Student: An arginine on one of the target's helices lies right against the nanobody's CDR3 loop. The target is a DUF4214 domain-containing protein from Thermotogales, possibly just one domain of it.

Target sequence: MEELKAIASACITDNRIYEIVYTISRMSEGDLQNFRSKVVGYFMARNSPEDMEAYKFYKIILEDENAKKVLELYEEIKNRKGQ

Starting nanobody (VHH): EVQLVESGGGVVQPGGSLRLSCAASGFTLSDYFLYWYRQAAGIERELIASIFIPDFILYVDSVKGRFTISRDNSENTMYLQMNSLRAEDTGLYYCAAITIQRGPGGGSYWGQGTLVTVSS

Structure prediction before any mutation:
Amino acid sequence: MEELKAIASACITDNRIYEIVYTISRMSEGDLQNFRSKVVGYFMARNSPEDMEAYKFYKIILEDENAKKVLELYEEIKNRKGQ
Amino acid sequence: EVQLVESGGGVVQPGGSLRLSCAASGFTLSDYFLYWYRQAAGIERELIASIFIPDFILYVDSVKGRFTISRDNSENTMYLQMNSLRAEDTGLYYCAAITIQRGPGGGSYWGQGTLVTVSS
Repeated sequence: MEELKAIASACITDNRIYEIVYTISRMSEGDLQNFRSKVVGYFMARNSPEDMEAYKFYKIILEDENAKKVLELYEEIKNRKGQ
Repeated sequence: EVQLVESGGGVVQPGGSLRLSCAASGFTLSDYFLYWYRQAAGIERELIASIFIPDFILYVDSVKGRFTISRDNSENTMYLQMNSLRAEDTGLYYCAAITIQRGPGGGSYWGQGTLVTVSS
């Protein structure tokens, strides 16, 4: 939950994060499971600090329906600030 | 020096086809998540298709089956093939290249847009 709130806040300040989360949230269950497998394979051979940080993000956002939960939190935060 | 440039927009009748190009210079497209967006007048920009890293293609439902996104690494160019065009497809079409594995200064690039008008 704290990690999801942190990502939702990042969506407000970094449009890159928002675009990636939004796209993931639109995946069907089958697409999501397929993409999880591809992400693991992609990061297996990658060791830079940037790659490790990206992999941590994907692990969180691809689990369960976390992308949809993040967008719900994002809208809640945006509505409070936009008022 | 570093840029994305869209081309291929124009006027077409309903049911027609257009192919959009998004050419990159100064950086390598294959290192980025690739996106096509469109924006009609008075409406928020809409994501319509993407190629993720690792290679994974997504479409929104409104274009699925009609639009095809692709990439030609030898030309450093992304394409959007648009078939069975409808009036509601009218808008300014943008490409973008985004990665979180680089800092903000090299983490995203956006094109200026190419206009597509579907009119009988």

Numbering each chain sequentially, how do the two meet?

Tutor: The structures and outcomes here are all computed predictions, untested by experiment. That arginine is target Arg16, which hydrogen-bonds to the CDR3 backbone. Nearby, binder Ile100 rests against target Ala54, Phe57 and Tyr58. CDR2 covers target Thr23, Met27, Phe35, Lys38 and Tyr42, while the binder's framework residues Tyr37 and Arg45 engage target Glu19. This design is our first reference, and every swap is in the binder.

Student: What does Pro54→Ala + Leu58→Tyr + Arg102→Val do?

Tutor: It ranks about the same, so the reference stays. In CDR2, Ala54 gives up proline's contacts with target Val39 and Tyr42 but adds a backbone hydrogen bond to Asn34. Binder Tyr58 meets target Arg26 instead of Thr23 and Met27. In CDR3, Val102 keeps the backbone bond to Arg16 and takes over target Ala54 and Phe57 from Ile100. Gains and losses may cancel.

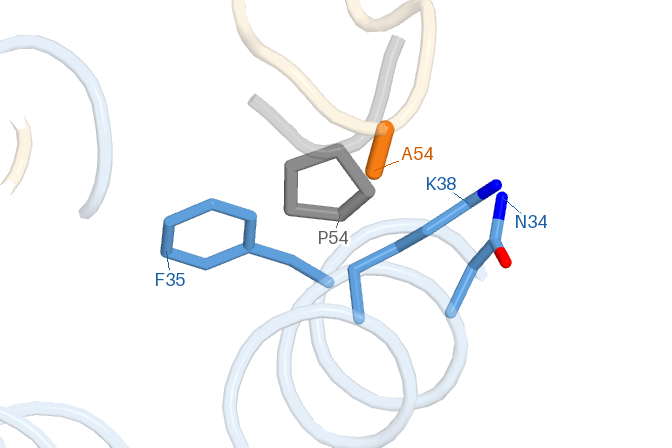
Pro54→Ala beside target Asn34, Phe35 and Lys38, with the old side chain gray, the new one orange and target residues blue. Throughout, dashed lines are the polar contacts of just the one model drawn; the description keeps to bonds found in a majority of the models.

Student: And Phe52→Thr + Gln101→Arg?

Tutor: Computed binding is essentially level, and neither swap is kept. Phe52 in CDR2 touches target Thr23, Ile24, Met27 and Phe35, whereas the small threonine reaches only Phe35. Arg101 in CDR3 replaces glutamine's hydrogen bond to target Asp51 with a salt bridge, which may help offset the lost packing.

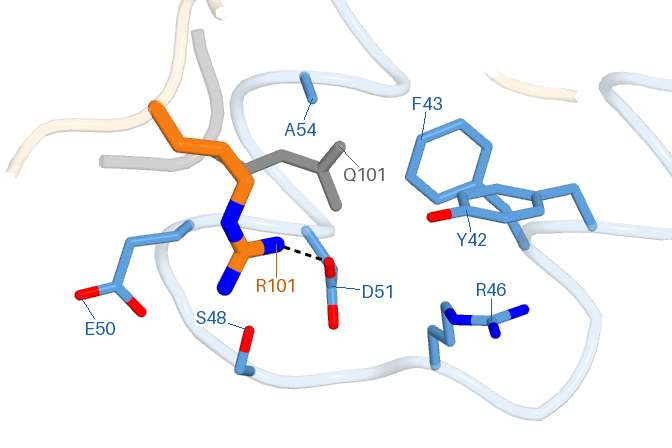
Gln101→Arg among target Tyr42, Phe43, Asp51 and Ala54.

Student: How about Leu58→Ile + Thr99→Gln?

Tutor: This variant is a poorer predicted binder and is set aside. In the reference, Leu58 lies against target Thr23 and Met27, and Thr99 in CDR3 makes a backbone hydrogen bond to Arg16. The variant cannot be placed reliably on the target, so its contacts offer no explanation.

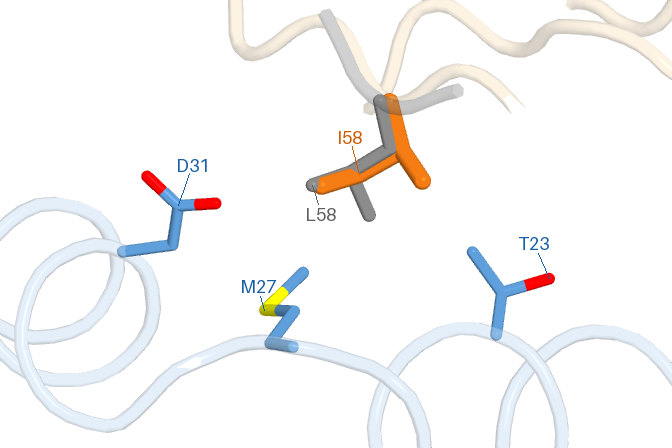
Leu58→Ile near target Thr23, Met27 and Asp31.

Student: What happens with Pro54→Leu + Ile98→Asp?

Tutor: It ranks far lower, and the reference stands. Pro54 normally sits against target Phe35, Lys38, Val39 and Tyr42, and Ile98 in CDR3 against Arg16 and Glu19. No dependable complex emerges for the variant. Aspartate could lose nonpolar packing and repel Glu19, but the swaps are not separated here.

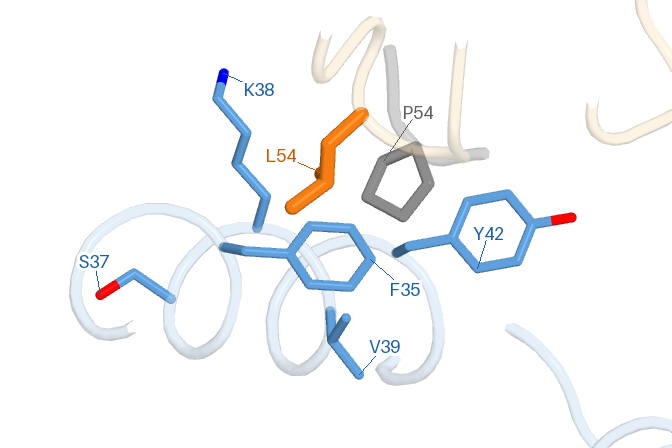
Pro54→Leu, overlaid on the reference pose, with target Phe35, Lys38, Val39 and Tyr42.

Student: What about Phe56→Met + Leu58→Arg + Gly107→Lys?

Tutor: Computed binding goes down, so these are dropped. Phe56 in CDR2 spreads its ring across target Met27, Asp31, Asn34, Phe35 and Lys38, Leu58 shares Met27, and Gly107 in CDR3 only grazes Arg16. Losing the ring or bringing charge beside Met27 might hurt, though the variant's placement is too uncertain to tell.

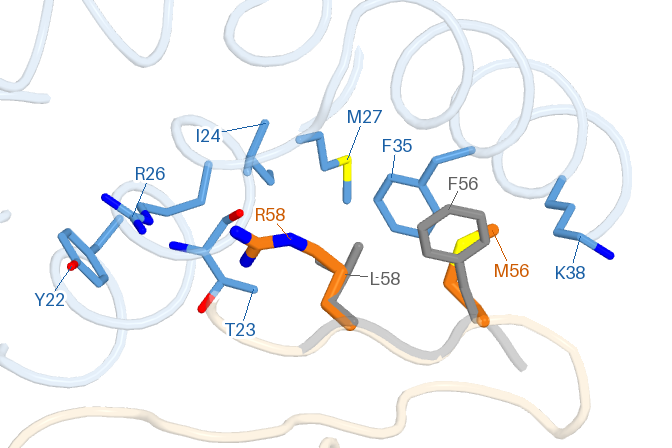
Phe56→Met + Leu58→Arg, overlaid on the reference pose, near target Thr23, Arg26, Met27 and Phe35.

Student: How does Pro104→Arg fare alone?

Tutor: Its rank is practically unchanged, and the reference stays. Pro104 in CDR3 has no consistent target contact, and arginine merely brushes Arg16, so little changes at the interface.

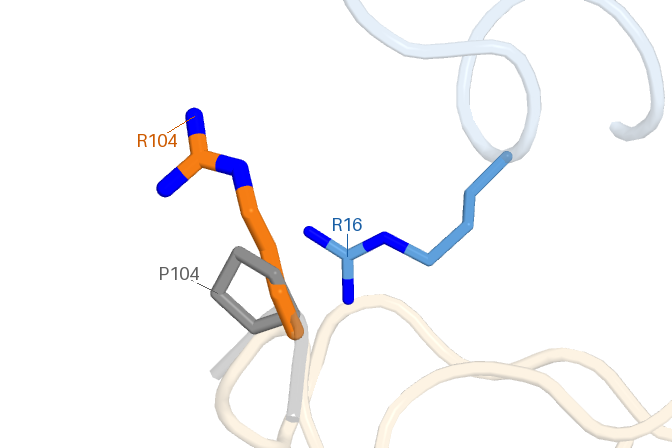
Pro104→Arg with target Arg16.

Student: And Ile98→Leu?

Tutor: It is expected to bind about as well, and is not adopted. Leucine lies against target Arg16 and Glu19 just as isoleucine does, suggesting that a nonpolar side chain of this size fits with either branching pattern.

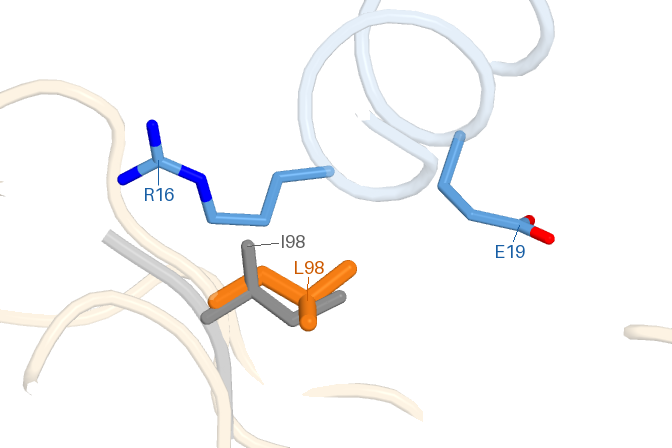
Ile98→Leu beside target Arg16 and Glu19.

Student: What comes of Tyr35→Met + Pro54→Ile?

Tutor: Computed binding holds steady, as does the reference. Tyr35 in CDR1 only skims target Glu19, Ile20 and Thr23, and methionine skims Thr23. Ile54 keeps proline's contacts except Val39. Since position 54 accepts alanine and isoleucine in these combinations, Asp98 looks the likelier cause of the large drop with Pro54→Leu + Ile98→Asp.

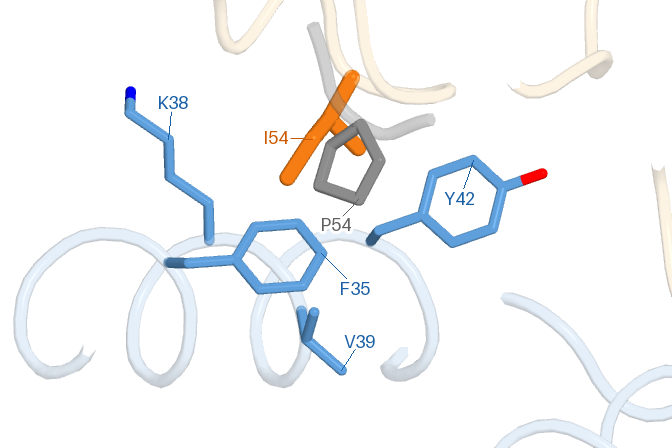
Pro54→Ile with target Phe35, Lys38, Val39 and Tyr42.

Student: What does Ile100→Gly do?

Tutor: That variant is expected to be a weaker binder, so isoleucine stays. Glycine has no side chain to lay against target Ala54, Phe57 and Tyr58, and no trustworthy pose results. Because the swap comes alone, it suggests that covering this hydrophobic patch matters.

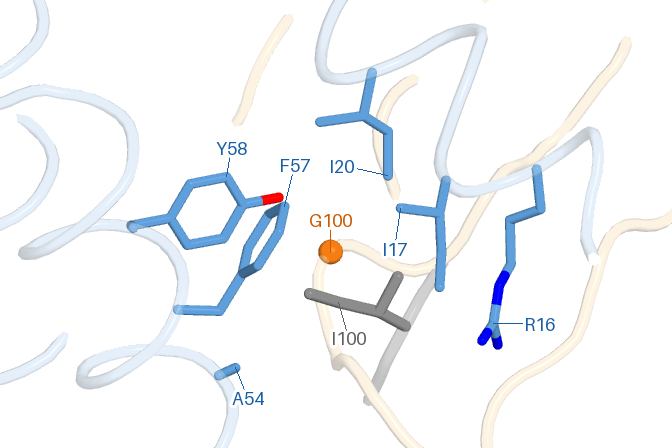
Ile100→Gly amid target Ile20, Ala54, Phe57 and Tyr58.

Student: How about Phe52→Leu + Leu58→Ile + Arg102→Lys?

Tutor: It ranks higher and becomes the reference. Leu52 keeps target Thr23 and Phe35 while releasing Ile24 and Met27, Ile58 keeps only Met27, and Lys102 preserves the backbone bond to Arg16. Elsewhere, Ile100 gains target Ile20 and Gln101 loses target Ala54. Leucine may let the loops settle differently while remaining hydrophobic, but the contacts don't clearly explain the gain, and no single swap can claim it.

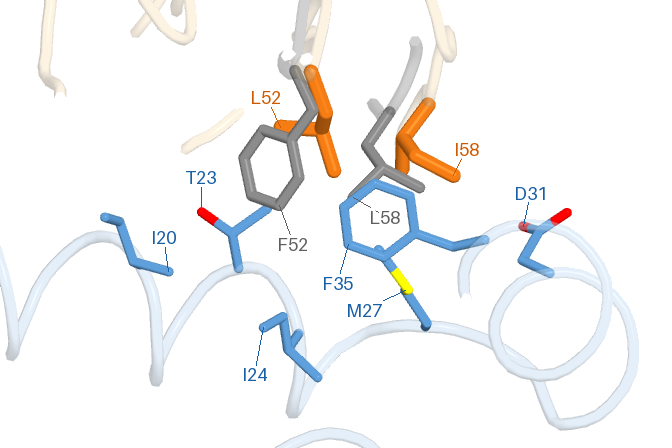
Phe52→Leu + Leu58→Ile near target Thr23, Ile24, Met27 and Phe35.

Student: From that reference, what about Lys102→Arg?

Tutor: It is a comparable predicted binder, and lysine is retained. Both residues bond to target Arg16 through the backbone, which plausibly makes them interchangeable. Gln101 regains target Ala54 but loses a hydrogen bond to Tyr42. The preceding gain therefore probably comes from the CDR2 swaps.

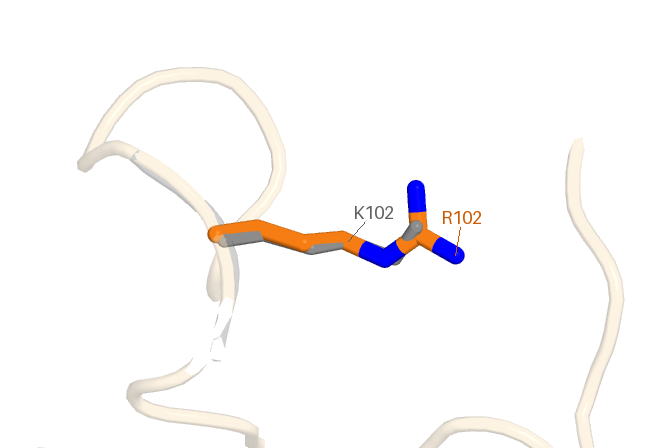
Lys102→Arg, with no target residue close enough to draw.

Student: And Ile58→Leu + Pro104→Arg?

Tutor: Computed binding goes up, and both swaps enter the reference. Leu58 touches target Asp31 as well as Met27. Where proline only grazed Arg16, Arg104 hydrogen-bonds to the backbone of target Thr13 and lies against Asp14, a reasonable setting for a long, positive side chain. Still, Pro104→Arg alone made no real difference in the starting design, so either swap, or the combination, could be responsible.

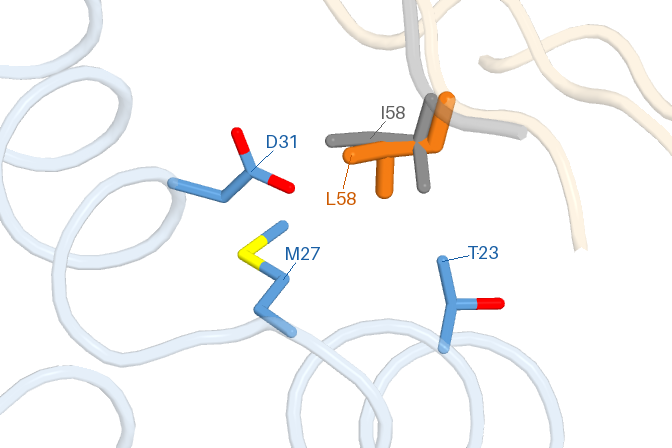
Ile58→Leu beside target Thr23, Met27 and Asp31.

Student: What happens with Thr99→Asn + Lys102→Tyr?

Tutor: This one ranks lower and is not kept. Both positions retain their backbone bonds to Arg16, and Tyr102 adds contacts with target Ala10, Ile17, Glu53 and Phe57. However, Ile100 loses target Ile20, Ala54 and Phe57, meeting Tyr42 instead. The ring may compete with Ile100 for that patch. A similar shift accompanied Val102 without a net cost, though, so displacement is at most a partial explanation, and Asn99 may contribute.

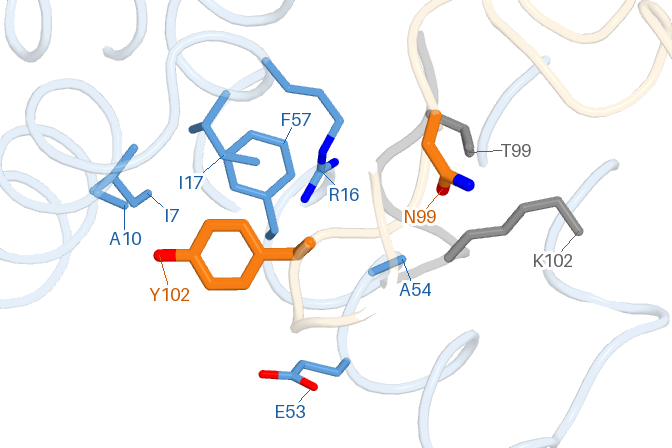
Thr99→Asn + Lys102→Tyr, with the old binder overlaid on the new pose, near target Ala10, Arg16, Ile17 and Phe57.

Student: How does Phe33→Tyr fare?

Tutor: It is a poorer predicted binder, leaving the reference as it is. Phe33 in CDR1 contacts target Ile20, Phe35 and Tyr58. Tyrosine adds a hydrogen bond to Tyr58 but loses Phe35. Perhaps the extra hydroxyl is awkward to accommodate, and the new bond does not repay that cost.

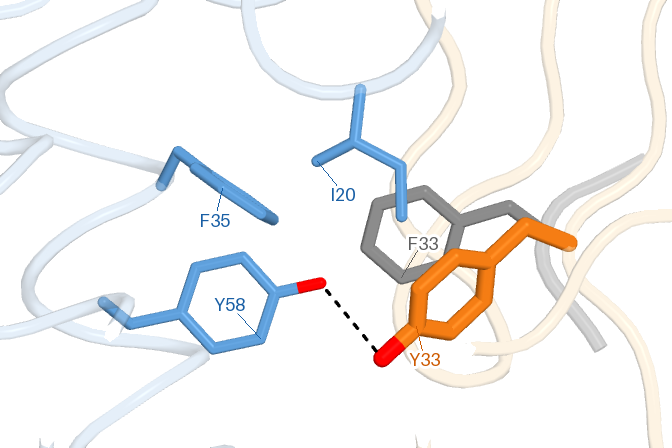
Phe33→Tyr with target Ile20, Phe35 and Tyr58.

Student: What about Gln101→Tyr?

Tutor: Computed binding goes down, so glutamine stays. It hydrogen-bonds to target Tyr42 and Asp51 and touches Phe43 and Ala54. Tyrosine keeps Asp51 and Ala54 and adds Glu50, but leaves Tyr42 and Phe43. Binder Arg104 also loses target Thr13 and Asp14, suggesting that the rigid ring disturbs the loop more widely.

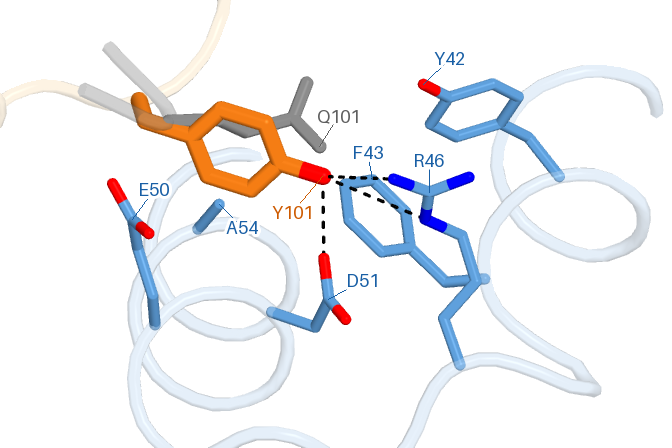
Gln101→Tyr among target Tyr42, Phe43, Glu50 and Asp51.

Student: And Ile98→Leu + Ile100→Glu + Arg104→Tyr?

Tutor: It is expected to be a far weaker binder and is discarded. In the reference, Ile98 contacts target Arg16, Glu19 and Ile20, Ile100 covers the hydrophobic patch, and Arg104 reaches Thr13 and Asp14. The variant's binding geometry is unresolved. Leu98 was tolerated earlier, and burying glutamate's charge is generally costly, so Glu100 is the main suspect, although Tyr104 cannot be cleared.

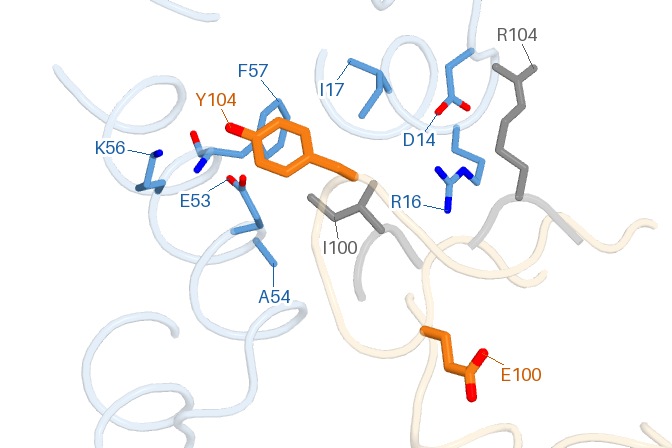
Ile100→Glu + Arg104→Tyr, overlaid on the reference pose, near target Asp14, Arg16, Ala54 and Phe57.

Student: What does Phe33→Asp do?

Tutor: It is a better predicted binder and becomes the reference. Phenylalanine rested on target Ile20, Phe35 and Tyr58, whereas aspartate only brushes Ile20 and Tyr58. Binder Asp55 gains a salt bridge to target Lys38, while Ile98 loses target Ile20 and Gln101 loses target Ala54. The local contacts don't explain the gain. A smaller residue might let CDR2 settle toward Lys38, which would also fit the lower rank of the bulkier tyrosine.

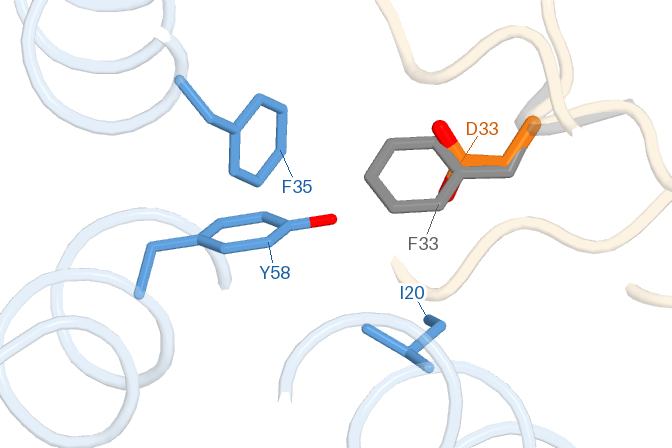
Phe33→Asp with target Ile20, Phe35 and Tyr58.

Student: Which design ranks highest overall?

Tutor: That one, which differs from the start by Phe33→Asp + Phe52→Leu + Arg102→Lys + Pro104→Arg. It ranks far higher than the start, and its interface is predicted with confidence.

Its sequence: EVQLVESGGGVVQPGGSLRLSCAASGFTLSDYDLYWYRQAAGIERELIASILIPDFILYVDSVKGRFTISRDNSENTMYLQMNSLRAEDTGLYYCAAITIQKGRGGGSYWGQGTLVTVSS

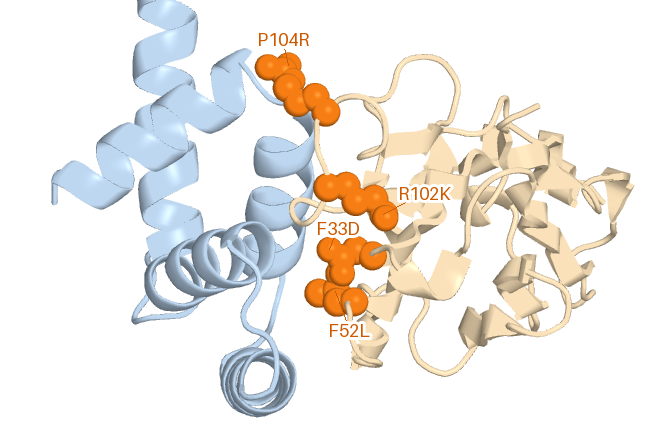
The whole final complex, with the target pale blue, the binder pale orange and side chains that differ from the start as orange spheres.

Student: So what does this target want from a binder?

Tutor: In CDR3, the predictions favor isoleucine at 100, covering target Ile17, Ile20, Ala54, Phe57 and Tyr58, and isoleucine or leucine at 98, against Arg16 and Glu19. The backbone at 99 and 102 holds Arg16, with lysine or arginine equally suitable at 102, and a flexible hydrogen-bond donor at 101 meets Asp51. Arg104's role is less certain, as it is not among the final design's main contacts.

In CDR2, they favor hydrophobic Leu52, Phe56 and Leu58 over target Thr23, Met27 and Phe35, with Asp55 pairing with Lys38. In CDR1, small, polar aspartate at 33 outranks both aromatics. Framework Tyr37 and Arg45 remain polar partners for target Glu19, though no variant probes them.

The predictions disfavor glycine at 100 and tyrosine at 33 or 101. On the less direct evidence of combined swaps, they also argue against acidic residues at 98 or 100 and a bulky ring at 102.